Student: Which surface of the target does this binder cover?

Tutor: The target is ribosomal subunit interface protein, and the modelled site lies mostly across its strands, with a loop and a little of a helix. All structures and binding outcomes here are computed, and none has been measured.

Student: Here is the target: MQIQLNKDSHIQIDDDIADRLESELASAVERFADRITRLEIHLSDENAGKFGTTDKRCLLEARIAGQQPIVVTHNAGSVKEAFDGAVHRLRSLLDSKLGRSTDHKGGPSIRHMGAEE

And the starting 70-residue minibinder: SLEEDLEEIRYIRYLIRQYREQLAALRGSGDTEQKRTLRIAIRYYRDALRIYQRRAREKRRRRRRRRRRQ

Does binding get worse or better with the binder replacement Q34I?

Tutor: Worse, the prediction says. Isoleucine removes a polar amide from helix 2, but neither version has a reliable placement on the target, so contacts cannot explain it.

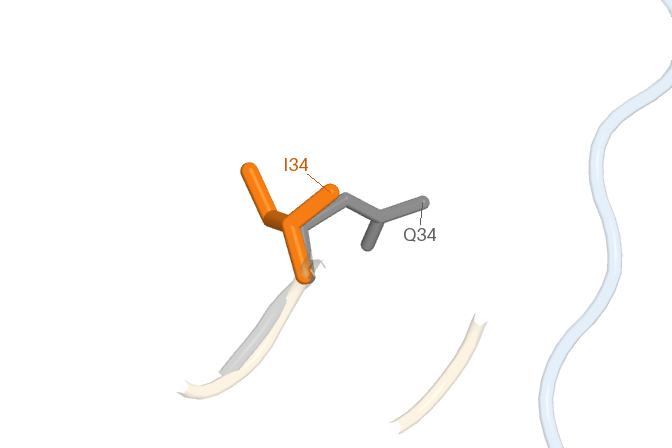
Q34I, with the old side chain gray and the new orange; target residues, blue in close-ups, are too distant to appear here. Dashes in these pictures mark polar contacts in a single prediction; some don't hold up in repeat predictions, and the text doesn't count them.

Student: How does binding shift, if at all, with A41K?

Tutor: It is predicted to shift downward. A small helix 2 residue becomes long and positive, but with both poses uncertain, the cause is unclear.

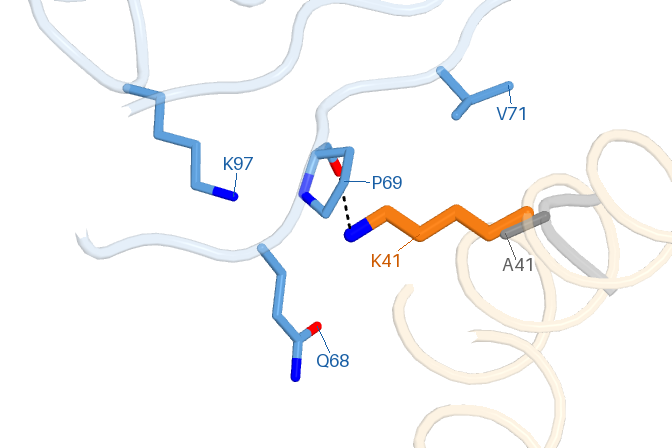
A41K, with target Q68, P69, V71 and K97.

Student: Which direction does binding move with Y44N?

Tutor: Downward, as computed. Helix 2 trades an aromatic ring for a small amide, again without a dependable pose to interpret.

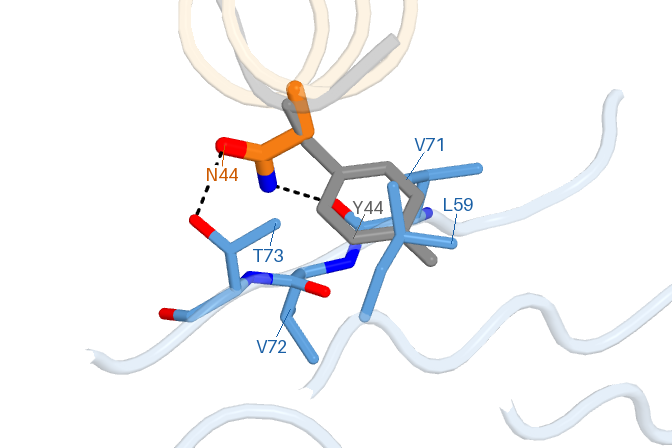
Y44N, with target L59, V71, V72 and T73.

Student: Would E33K make a stronger or weaker candidate?

Tutor: Neither; predicted binding is about the same. Reversing this helix 2 charge leaves the placement unresolved.

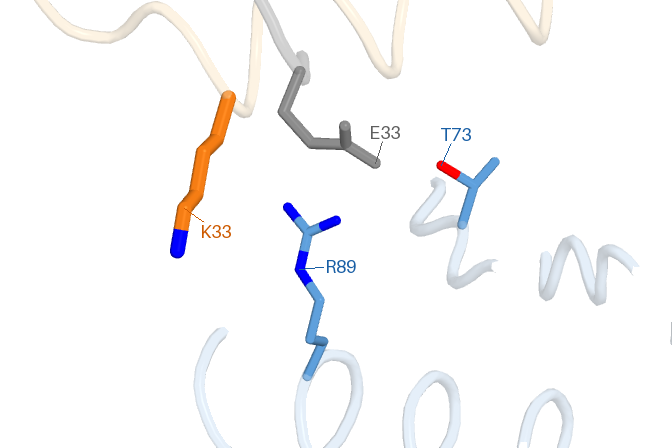
E33K, with target T73 and R89.

Student: Does Y19E strengthen or weaken the complex?

Tutor: It weakens the modelled complex. An acid replaces a ring on helix 1, with no trustworthy contacts to compare. The starting sequence remains the working design, on which the next round builds.

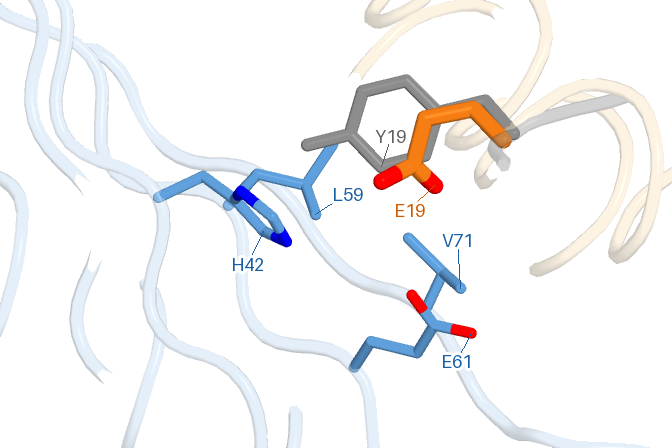
Y19E, with target H42, L59, E61 and V71.

Student: Is binding worse or better with E8R?

Tutor: Far better, by prediction. The binder now has a well-defined pose, where R8 on helix 1 forms a salt bridge with target E40, despite lying near the positive target R38. The old glutamate plausibly repels E40. This replacement enters the working design.

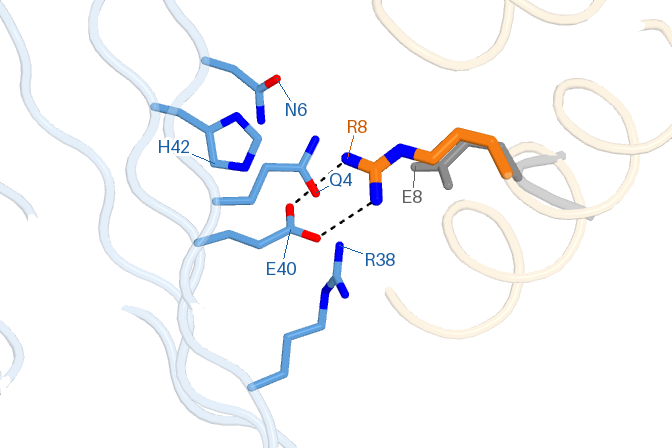
E8R, with target R38, E40 and H42.

Student: From there, how does Y19T shift binding?

Tutor: Sharply downward in the prediction. Binder Y19 rests against target P69 and V71, whereas the threonine variant has no reliable placement. Threonine is probably too small to cover that nonpolar patch.

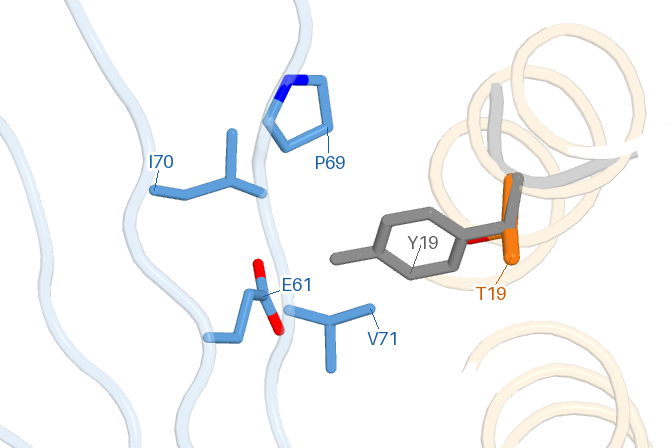
Y19T, with target P69, I70 and V71.

Student: Which way does binding move with L15M?

Tutor: Downward, as modelled. This helix 1 leucine touches target E61 and P69; methionine keeps both and adds target R63. Binder Y19 and Y45 gain contacts with target E61, but binder Y14 leaves target P69, and binder Q18 loses its hydrogen bond to target Q68. Those loop contacts may matter more than the gains.

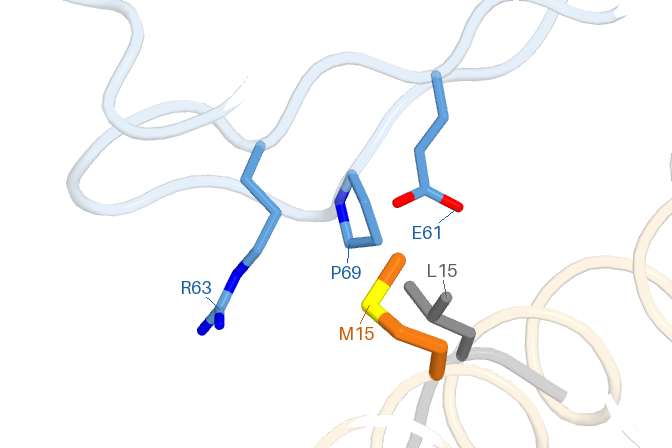
L15M, with target E61, R63 and P69.

Student: Is the R36S variant a stronger or weaker candidate?

Tutor: It is predicted to be about equivalent. The helix 2 arginine only grazes target T73 and serine makes no lasting contact, so there seems little to lose. The working design keeps R36.

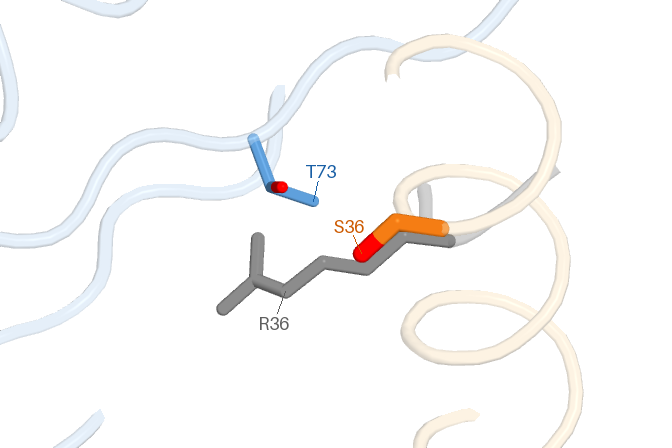
R36S, with target T73.

Student: Does R8M strengthen or weaken the complex?

Tutor: It is expected to weaken it greatly. The salt bridge to target E40 disappears, and methionine finds no steady partner. Since glutamate also fares poorly here, positive charge seems to matter beyond mere length.

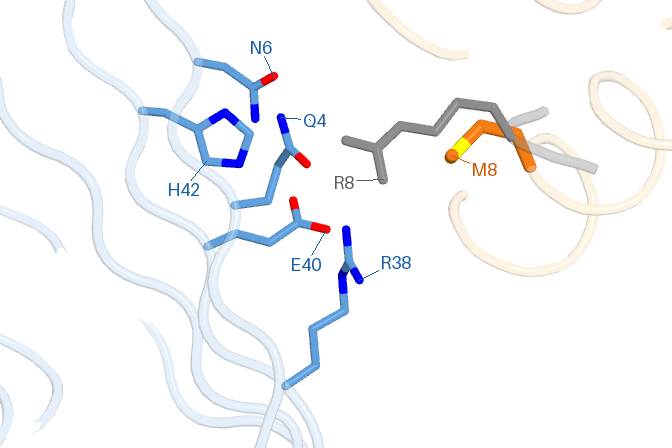
R8M, with target R38, E40 and H42.

Student: Does binding get worse or better with Y19I?

Tutor: Most likely neither, the prediction says. Isoleucine keeps target V71 but loses P69. Among other shifts, binder Y11 gains a hydrogen bond to target R63, while binder Y45 loses one to target H42 and meets target L59. These changes may offset each other, and Y19 stays.

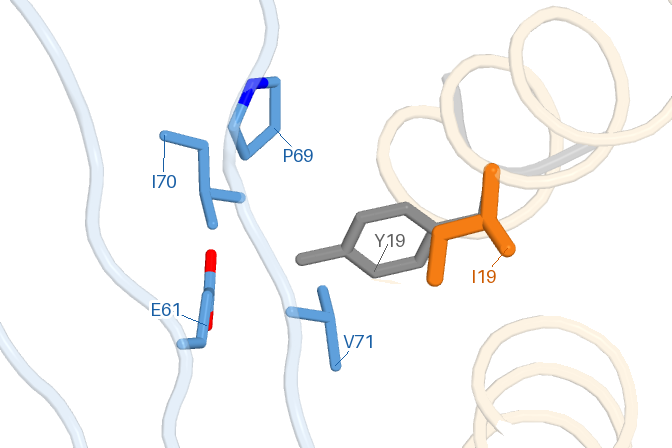
Y19I, with target P69, I70 and V71.

Student: How does binding shift, if at all, with T37N?

Tutor: The computed shift is downward. This helix 2 threonine sits against target V71 and V72; asparagine instead hydrogen-bonds to target T73. Binder Y14 also takes over from Y11 against target R63. The new bond apparently cannot repay the lost packing.

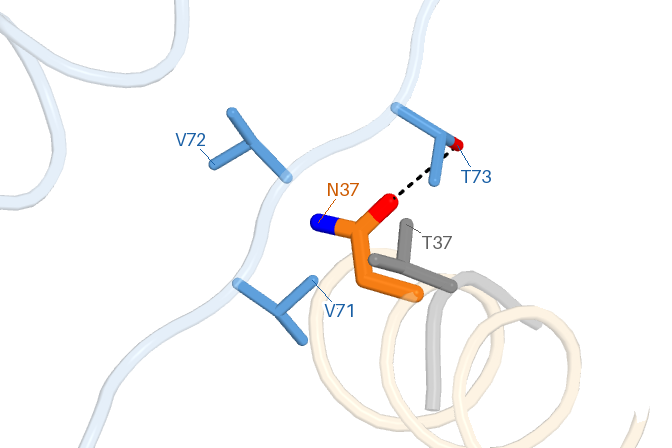
T37N, with target V71, V72 and T73.

Student: And which direction with T37Q?

Tutor: Steeply downward, by prediction. Threonine's fit against the target valines gives way to an uncertain pose. Both amides fare worse, suggesting this spot prefers a compact, branched side chain with a methyl group.

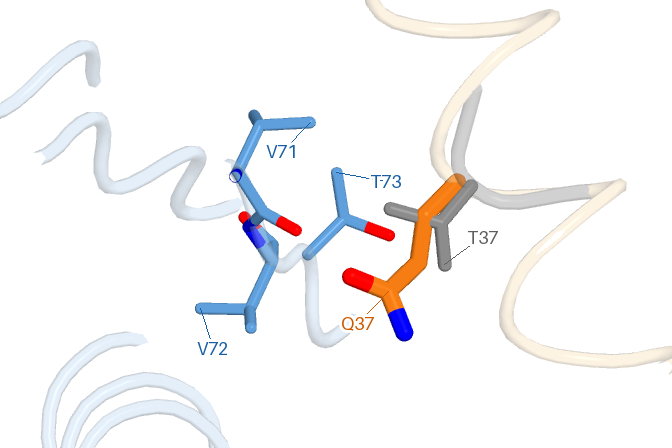
T37Q, with target V71, V72 and T73.

Student: Would Y11F be a stronger or weaker candidate?

Tutor: Much weaker, as modelled. On helix 1, Y11 lies against target R38 and R63 and hydrogen-bonds to target E61. Phenylalanine retains only the R63 contact. It lacks just the hydroxyl, so that hydrogen bond is probably important.

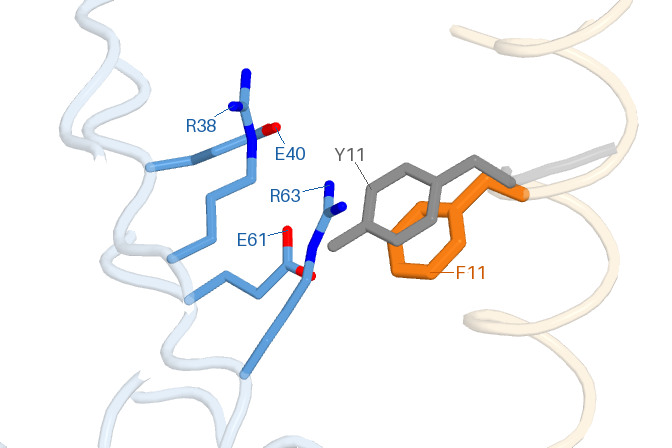
Y11F, with target R38, E61 and R63.

Student: Does Y19F strengthen or weaken the complex?

Tutor: It strengthens the predicted complex. Phenylalanine keeps target P69 and V71 and adds I70, while binder Y45 gains contact with target L59. Unlike binder Y11, this tyrosine has no hydrogen bond to the target in the working design, so shedding its hydroxyl may let the ring settle onto the nonpolar patch. F19 is carried forward with R8.

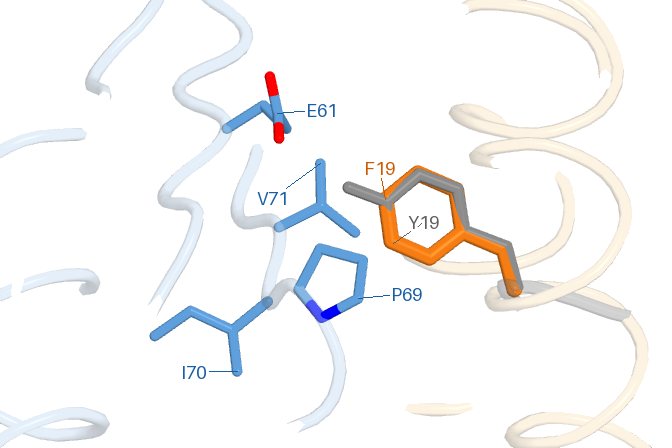
Y19F, with target P69, I70 and V71.

Student: Is binding worse or better with F19M?

Tutor: Far worse, according to the prediction. Methionine holds target V71 but gives up P69 and I70, and binder T37 loses target V71. Binder Y11 and Y45 gain contacts with target E61, apparently too little compensation. A flexible chain may cover this patch less well than a rigid ring.

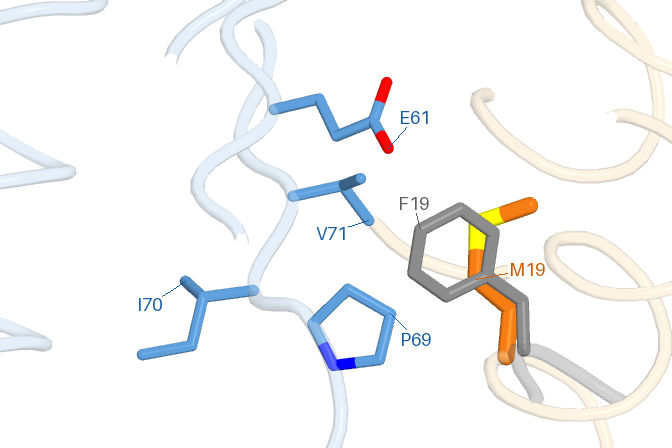
F19M, with target P69, I70 and V71.

Student: Which design comes out best overall?

Tutor: The one carrying E8R and Y19F, predicted to bind far better than the start and with a confidently modelled interface: SLEEDLERIRYIRYLIRQFREQLAALRGSGDTEQKRTLRIAIRYYRDALRIYQRRAREKRRRRRRRRRRQ

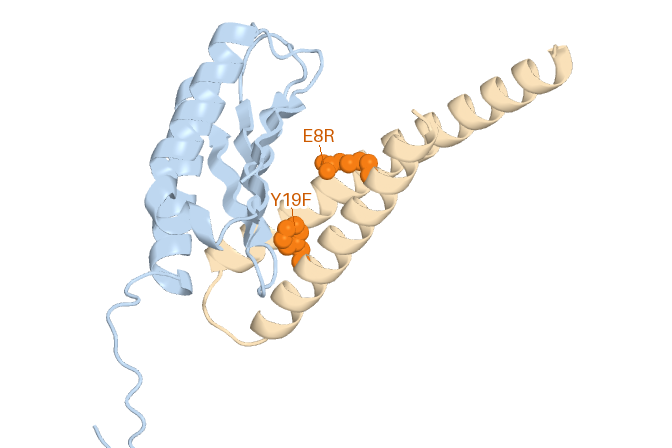
The whole final complex, with the target pale blue, the binder pale orange, and the side chains changed by E8R and Y19F as orange spheres.

Student: What does this target want from a binder?

Tutor: On helix 1, the predictions favor arginine at 8 to pair with target E40, tyrosine at 11 to hydrogen-bond with target E61, and phenylalanine at 19 across target P69, I70 and V71. Leucine is preferred to methionine at 15. Binder Y14, Q18 and Q22 also engage the target's Q68 and P69 loop, though no round varies them.

On helix 2, they favor compact threonine at 37 against target V71 and V72. In the final model, binder A41 meets target V71, binder Y44 and Y45 meet target H42 and L59, binder I40 touches target R57, and binder E33 pairs with target R89. Preferences there are less certain, since those positions are either unvaried or varied only without a reliable pose.

The predictions argue against an acid or methionine at binder position 8, removing the hydroxyl at 11, amides at 37, and threonine, glutamate or methionine at 19. They favor keeping polar groups where the target offers a charged partner, and presenting well-fitting nonpolar surface to its proline and valines.